# Mutations of a minibinder against a pyridoxamine 5'-phosphate oxidase domain protein

The binder covers a surface made of a helix, a neighbouring β-strand and the loop leading into that strand, where hydrophobic side chains lie among charged ones. The target is a pyridoxamine 5'-phosphate oxidase N-terminal domain-containing protein from the Parcubacteria group.

Target sequence: MNNKSKEEALDFLMSQKGGVISTVSNNQPHSAYVFYDADEDFSVYFGTVIESNKHSNIQENNKVAFVVQTVNPPKTIQIRGEAFEVKDTEVLKNALANYVDIAKDQIKNSAPVTKIDAHGNLILYKIKPNWIKWSDFSGSGEGLVGTILLGDSR

Starting binder, 66 residues: EEFLIEFLEEKADTFKEIMPPNSTLKIRFGDDTFTIKVERDPENPKRYRVSLYDSKGNLLKTQIVN

Predicted structure:
């Protein structure tokens, strides 16, 4: 995938606020909508509570898939990677701030109530991507499809 | 701990909006766990009180929010 397509994929990923994460436990997949933030390395940050299926599945198997899609315009980014708990304090400051701001915006603009459990423990995760597929069909019927293979980077 | 105090001051309105009344949220930050509590202000039930506690239960900061 060329640099222009990579920039377009990144711009899309950073412009959206929600996506679907897929996790696995005992060969059983689970998918859930999560609010997220992204950085310039295509890393995806999201929050969950300890008692959630997402948290328990990631603790068992940290391989995850993530997808963000819009219909109008018709764009999709698909990410595969590994999820890690954010423990670095400087990274956590930014991830936490973005998580609460995104949650506020989504509650204001969305019907579903995402109630933080009265006894919940918030855990912030980072998805480190190792495979990305970008699809953009917003042109004159021509699609743009690219695959980015990312090495292990930090 | 200083970051979380400043963070609570800045985001108290947000915590009131995203958390149910009379609820708590524990946040792991570094090696410590902190607690944010949202409750109706006992002195004026039209307002909310957003508080930050350390892992030992000591109150670090309270912010009143409408």
């Amino acid at each position: 995938m060329n640099n222009k397509s990579k920039e377009e994929a990144l711009d899309f990923l950073m412009s959206q606020k929600g996506g679907v994460i897929s996790t696995v436990s005992n060969n059983q997949p689970h998918s859930a909508y999560v609010f997220y933030d992204a950085d310039e390395d295509f890393s995806v940050y999201f929050g969950t509570v300890i008692e959630s299926n997402k948290h328990s599945n990631i603790q068992e198997n940290n391989k995850v898939a993530f997808v963000v899609q819009t219909v109008n315009p018709p764009k999709t980014i698909q990410i595969r990677g590994e999820a890690f708990e954010v423990k670095d304090t400087e990274v956590l400051k930014n991830a936490l701030a973005n998580y609460v701001d995104i949650a506020k915006d989504q509650i204001k603009n969305s019907a579903p109530v995402t109630k933080i459990d009265a006894h919940g423990n918030l855990i912030l995760y980072k998805i480190k991507p190792n495979w990305i597929k970008w699809s953009d069909f917003s042109g004159s019927g021509e699609g743009l499809v690219g695959t980015i293979l990312l090495g292990d980077s930090r | 701990e200083e970051f979380l105090i400043e963070f609570l001051e800045e985001k108290a309105d947000t915590f009131k909006e995203i958390m149910p009344p009379n609820s708590t949220l524990k946040i792991r930050f570094g090696d410590d766990t902190f607690t944010i509590k949202v409750e109706r202000d006992p002195e004026n039930p039209k307002r909310y009180r957003v508080s930050l506690y350390d892992s030992k239960g000591n109150l670090l900061k309270t912010q009143i929010v409408n």

In the starting design, the binder's first helix lays F7, T14, F15 and I18 along the target helix from L96 to I107, and binder K11 forms a salt bridge with target D101. The binder's first strand pairs with the backbone of target G120 and L122.

All structures and effects on binding described here are computed, and none is measured. Each mutant is compared with the parent, the best design up to that point, and mutations always refer to the binder.

## T14->Y/F29->H

T14->Y/F29->H is a poorer predicted binder than the parent. Helix residue T14 normally touches target V100 and K104, while strand residue F29 lies against target T89, L92 and K93. The mutant cannot be placed reliably, so the cost may come from added bulk at 14, added polarity at 29, or both.

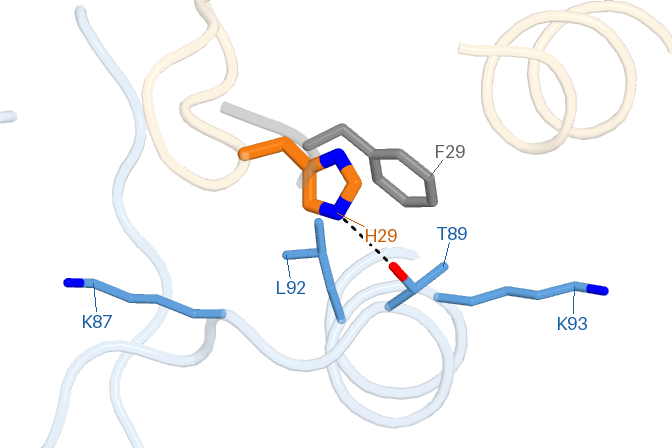
F29->H near target K87, T89, L92 and K93, with the old side chain gray, the new one orange and target residues blue. Each close-up shows one of several predicted models, with close polar atoms joined by dashes; the text goes by what most predictions agree on, which may be fewer bonds.

## I18->S/R28->N

Computed binding goes down with I18->S/R28->N. In the parent, I18 reaches from the helix to target V100, A103, K104, I107 and I116, and R28 on the strand forms a salt bridge with target E85. Serine would give up hydrophobic surface and asparagine the charge, although there is no dependable model to confirm either loss.

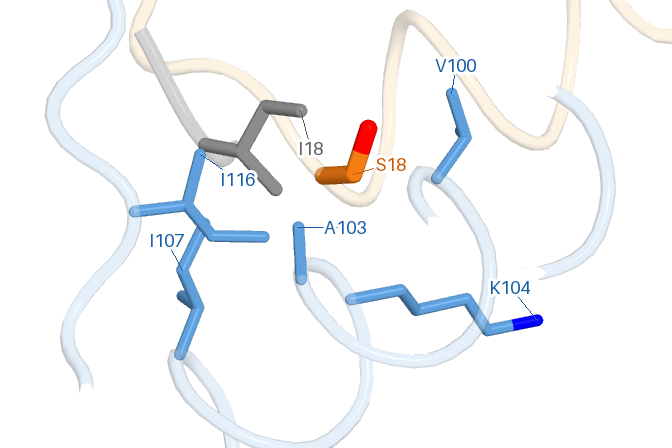
I18->S among target V100, A103, K104, I107 and I116.

## N22->D/V65->A

N22->D/V65->A leaves computed binding about the same. Neither position, in the first and fourth strands respectively, keeps a stable contact with the target before or after mutation, which probably explains the tolerance. The parent is retained.

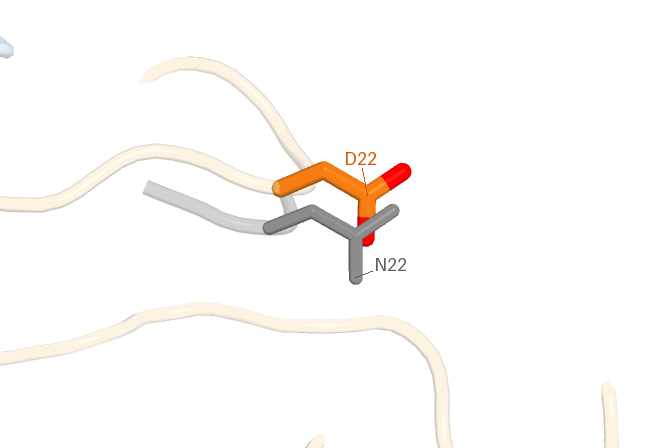
N22->D, with no target residue close enough to be drawn.

## F3->L/K26->R

With F3->L/K26->R, computed binding is essentially unchanged. Leucine in the N-terminal loop keeps the contact with target K93 and adds T89 and E90. On the strand, R26 retains the backbone hydrogen bond to target L122 but loses that to G120. Gains and losses elsewhere may also cancel: binder E6 gains a salt bridge with target K93, while binder F7 leaves target V100.

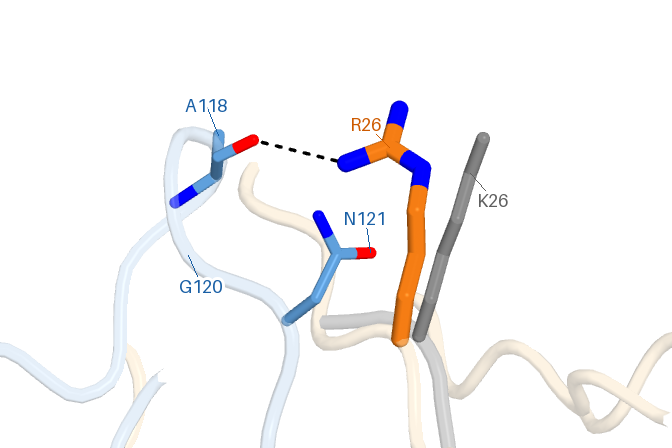
K26->R beside target A118, G120 and N121.

## F3->N

F3->N alone makes little difference to computed binding. Packing against target K93 gives way to a hydrogen bond with target E90. In this parent, the charged edge of the site appears to accept a polar amide about as readily as an aromatic ring, and the mutation is not kept.

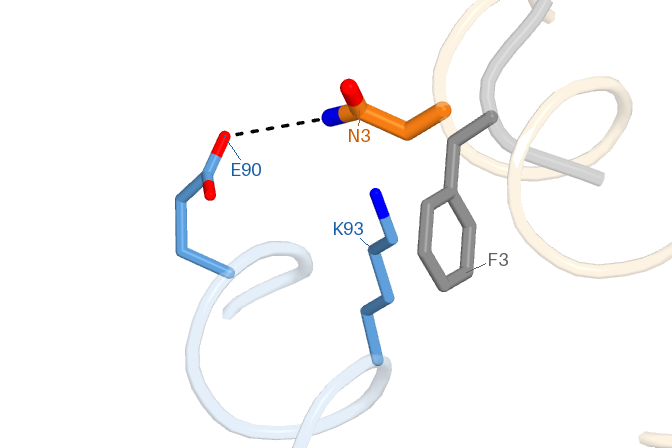
F3->N beside target E90 and K93.

## E17->L/F29->Y

E17->L/F29->Y is a much poorer predicted binder. Leucine removes a negative charge from the helix next to target K104, and tyrosine adds a hydroxyl to the ring that meets target T89, L92 and K93. Either could be unfavorable, but the mutant's position on the target is too uncertain to tell.

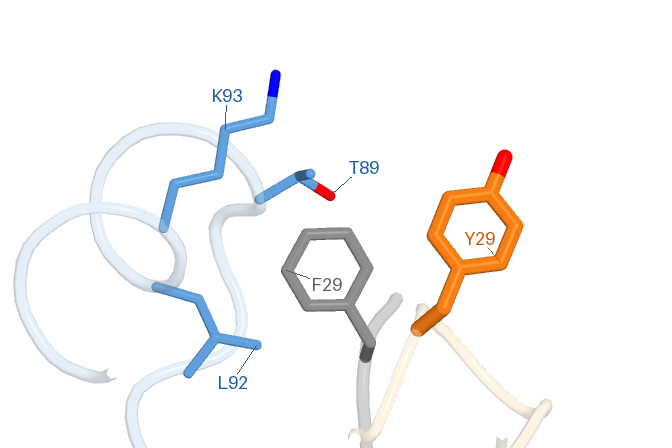
F29->Y, laid onto the parent's pose, with target T89, L92 and K93.

## I18->L/P20->D

Computed binding holds roughly level with I18->L/P20->D. Leucine still touches target A103, I107 and I116 but no longer V100 or K104, while aspartate in the following loop forms a salt bridge with target K115. The charge pair may offset the reduced packing, or both changes may be minor.

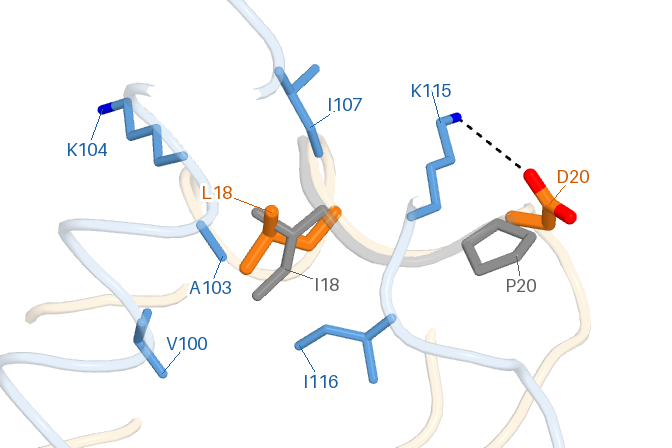
I18->L/P20->D with target V100, A103, K104, I107, K115 and I116.

## F3->L/R47->K

As a predicted binder, F3->L/R47->K is on a par with the parent. L3 again spreads over target T89, E90 and K93, and loop position 47 has no lasting contact with the target. The wider reach of L3 thus brings no net benefit in either pairing.

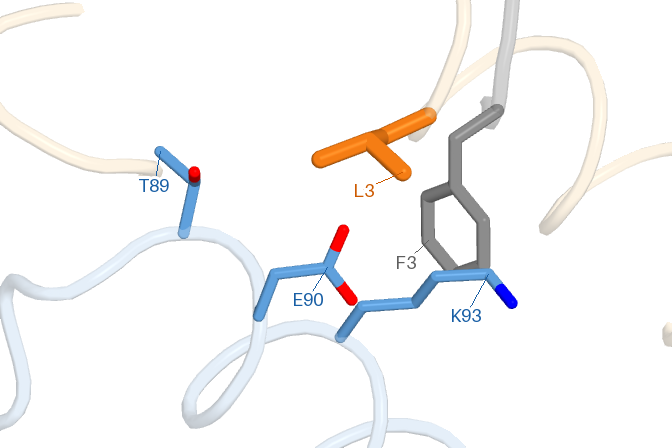
F3->L against target T89, E90 and K93.

## F7->M/I18->Y

Computed binding goes down sharply with F7->M/I18->Y. Both positions supply hydrophobic packing from the binder helix, F7 against target L96, A97 and V100, and I18 between the target's helix and loop. No reliable complex emerges. Tyrosine may be too large for its site, and flexible methionine may replace a flat ring poorly, but their effects are not separated.

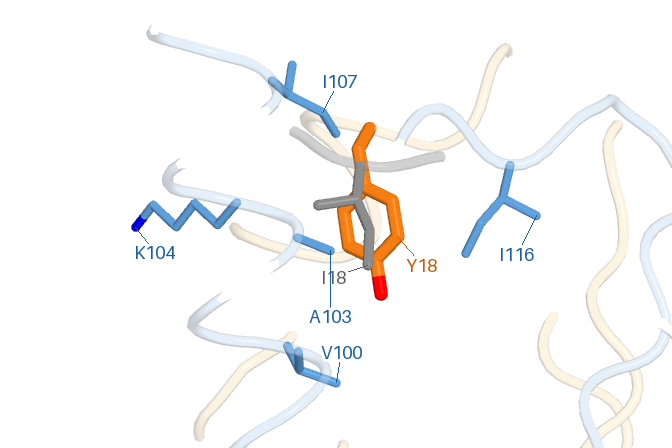
I18->Y among target V100, A103, K104, I107 and I116.

## K26->L/F29->L

K26->L/F29->L gives a poorer predicted binder. In the parent strand, K26 lies against the polar target residue N121, which may suit leucine less well, and F29 offers target L92 and its neighbours a larger surface than leucine would. Both explanations are tentative because the mutant has no well-defined bound position.

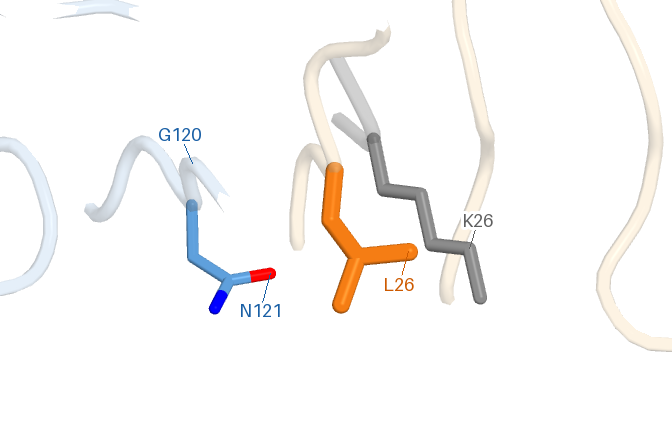
K26->L beside target G120 and N121.

## K26->R/K37->R

Computed binding hardly moves with K26->R/K37->R. Both mutations conserve positive charge. R26 keeps the contact with target N121 and the backbone bond to L122, though not the bond to G120, and position 37 in the second strand stays out of the interface.

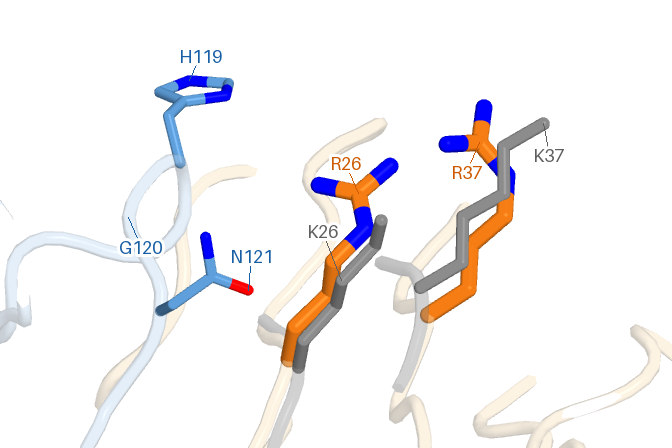
K26->R/K37->R with target H119, G120 and N121.

## F15->A/F29->Y

F15->A/F29->Y is a far poorer predicted binder. Alanine removes a helix ring that rests on target V100, and the complex can no longer be modelled with confidence. Both mutants containing Y29 fall steeply, which casts suspicion on tyrosine near target L92, but each carries a second mutation that could be responsible.

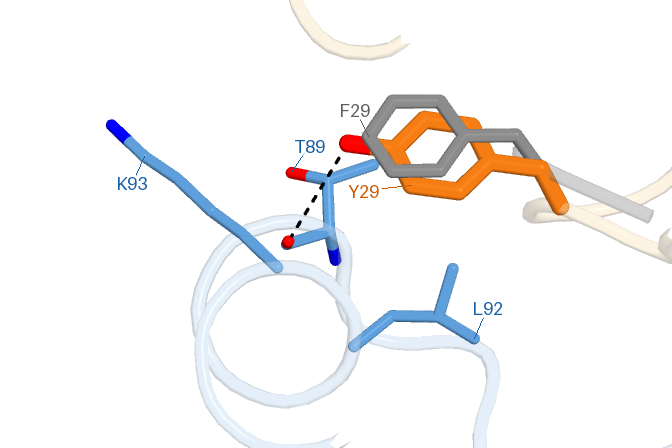
F29->Y near target T89, L92 and K93.

## F7->W/F29->V

With F7->W/F29->V, computed binding goes down, and the starting design remains the parent. Tryptophan enlarges the ring facing target L96, A97 and V100, while valine shortens the side chain facing target L92. Crowding at one site and a gap at the other are plausible, though no trustworthy pose is available to show them.

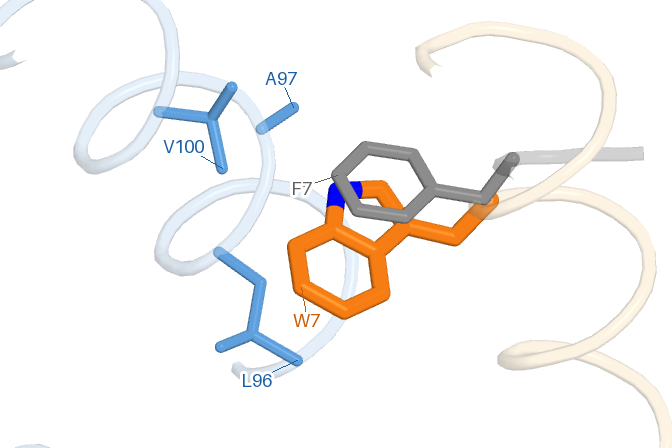
F7->W near target L96, A97 and V100.

## P20->Q

P20->Q is a much better predicted binder and becomes the parent. Proline in this loop touches only target K115, whereas glutamine lies along K115, I116 and D117 and makes a backbone-to-backbone hydrogen bond with I116. Nearby, binder S23 gains a hydrogen bond to the backbone of target I116, and binder T24 gains one to target H119, although binder I18 loses its packing against I116.

Proline lacks a backbone NH and restricts the shape of a chain. Replacing it probably lets the binder loop settle against the target loop, so that the benefit extends to neighbouring residues.

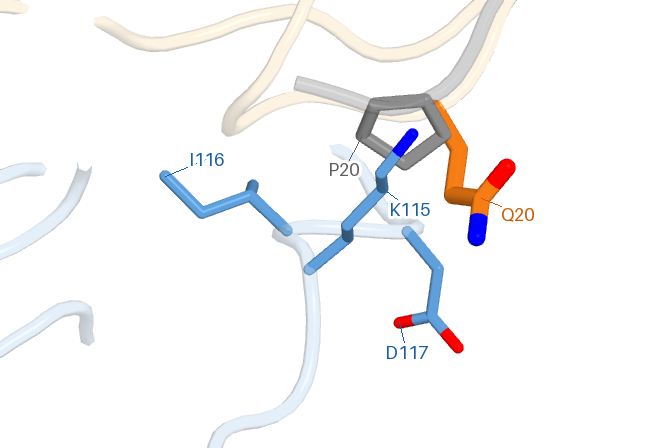
P20->Q alongside target K115, I116 and D117.

## F3->N in the Q20 parent

In the new parent, F3->N sends computed binding far down and is not kept. As before, N3 trades packing on target K93 for a hydrogen bond to E90, and binder F7 leaves target V100. This time binder M19 and Q20 also lose their packing against target I116. These distant changes may contribute, but the contacts do not fully explain why a previously neutral mutation now costs so much.

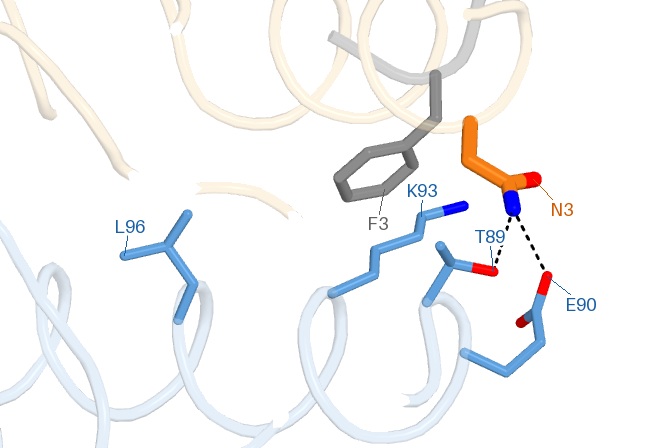
F3->N with target T89, E90, K93 and L96.

## F3->N/F29->R

Computed binding goes up with F3->N/F29->R, and both mutations are carried forward. N3 again bonds to target E90. R29 keeps the contact with target L92, leaves K93, reaches K87 and forms a hydrogen bond with T89, which binder L4 now also touches.

Since F3->N alone is unfavorable in the same parent, the gain can be assigned to F29->R, at least in the presence of N3. Arginine's long aliphatic stem can cover a leucine while its tip bonds to a threonine, a combination that histidine, tyrosine, leucine and valine may not achieve here. Those residues, however, appear only in a different parent and with other partners.

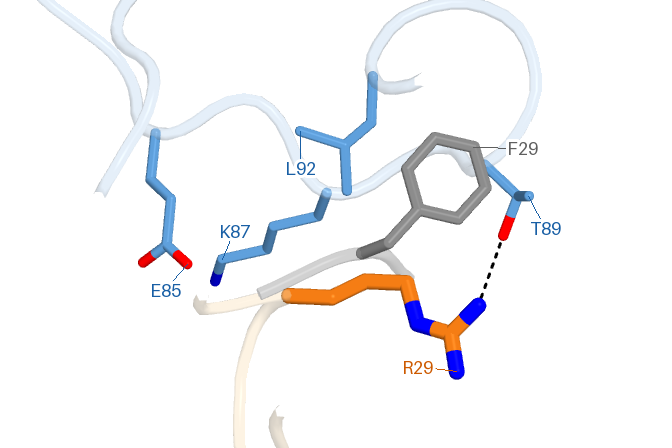
F29->R, with the old binder laid onto the new pose, near target E85, K87, T89 and L92.

## K26->R/R28->Y

K26->R/R28->Y is a better predicted binder and takes over as the parent. Y28 gives up the salt bridge with target E85, keeps its contact with I123 and extends onto target I50 and N121. R26 makes backbone hydrogen bonds with target G120 and L122, where this parent's lysine bonds only to L122. Binder T24 adds a backbone bond to target A118, and binder Q20 and S23 recover contacts with target I116.

An aromatic ring suits the two isoleucines, and the strands pair more extensively. The neutral results of earlier mutants containing R26 point toward tyrosine as the cause, but no mutant isolates it.

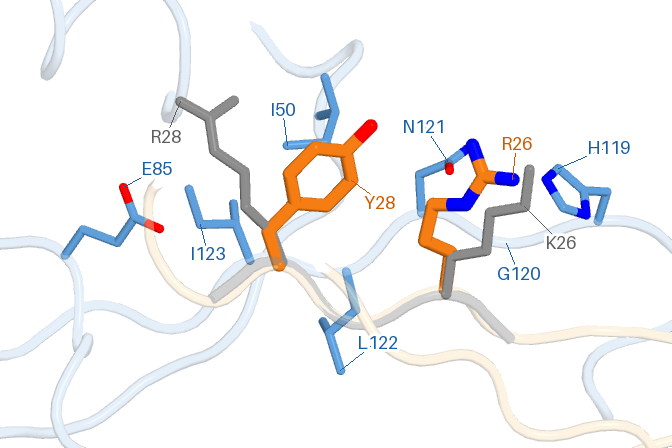
K26->R/R28->Y with target I50, E85 and the strand from H119 to I123.

## E2->W/K16->L

Computed binding goes down steeply with E2->W/K16->L, so the parent stands. Tryptophan brings a previously unengaged loop position onto target T89, L92 and K93, while helix position 16 only grazes target K115 in either form. Binder L4 loses target T89, and binder M19 and Q20 lose their packing on target I116. The large ring may shift the binder at the expense of existing contacts, although an effect of L16 cannot be excluded.

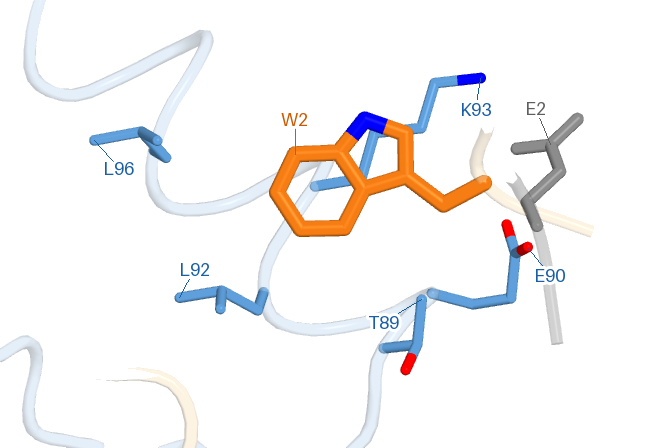
E2->W near target T89, E90, L92, K93 and L96.

## Q20->F

Q20->F makes a poorer predicted binder and is not kept. Phenylalanine touches only target K115, losing the packing on I116 and D117 and the backbone bond to I116. Binder S23 also loses its contacts with target I116, D117 and A118. Because phenylalanine has a backbone NH, removing proline seems insufficient by itself, and glutamine's slender, polar side chain probably helps the loops fit together.

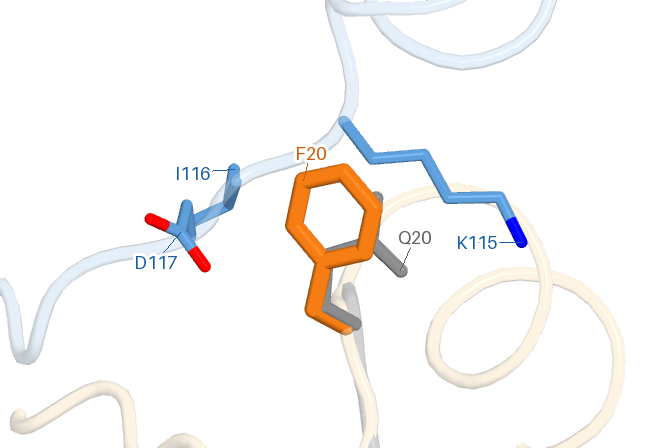
Q20->F alongside target K115, I116 and D117.

## The resulting design and the target's preferences

The best design is F3->N/P20->Q/K26->R/R28->Y/F29->R. It is a far better predicted binder than the starting design, and its interface is modelled with confidence.

Final sequence: EENLIEFLEEKADTFKEIMQPNSTLRIYRGDDTFTIKVERDPENPKRYRVSLYDSKGNLLKTQIVN

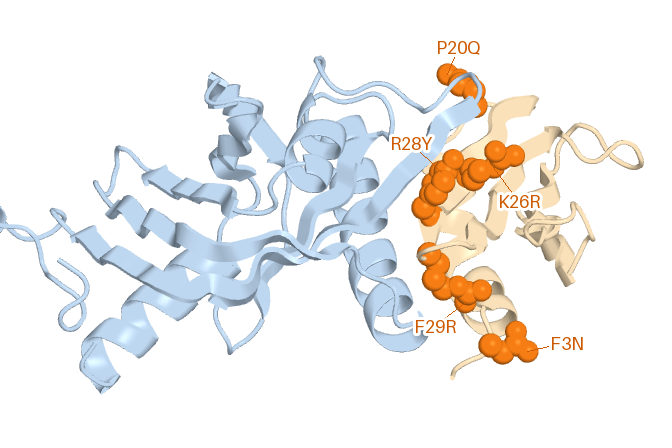
The final complex, with the target pale blue, the binder pale orange and side chains that differ from the start as orange spheres.

Along the target helix, the predictions favor a hydrophobic face of binder F7, F15 and I18, supported by T14 and by the salt bridge from K11 to target D101. Mutants that replace F7 or F15, or put serine or tyrosine at 18, all lose computed binding, though each has a second mutation. Leucine at 18 is tolerated alongside D20.

At the target loop and strand, the predictions favor backbone hydrogen bonds to I116, A118, G120 and L122, with binder L25 and I27 covering the adjacent hydrophobic surface. Glutamine at binder position 20 is preferred to both proline and phenylalanine. Further along, the favored side chains are tyrosine at 28 over target I50 and I123, together with R26, and arginine at 29 against target L92 and T89, together with N3.

The predictions argue against carrying N3 into a Q20 design without R29, and against combining W2 with L16. Extra contacts from the N-terminal loop bring no computed gain in themselves, and the favored designs keep the helix packing while fitting closely along the target's loop and strand.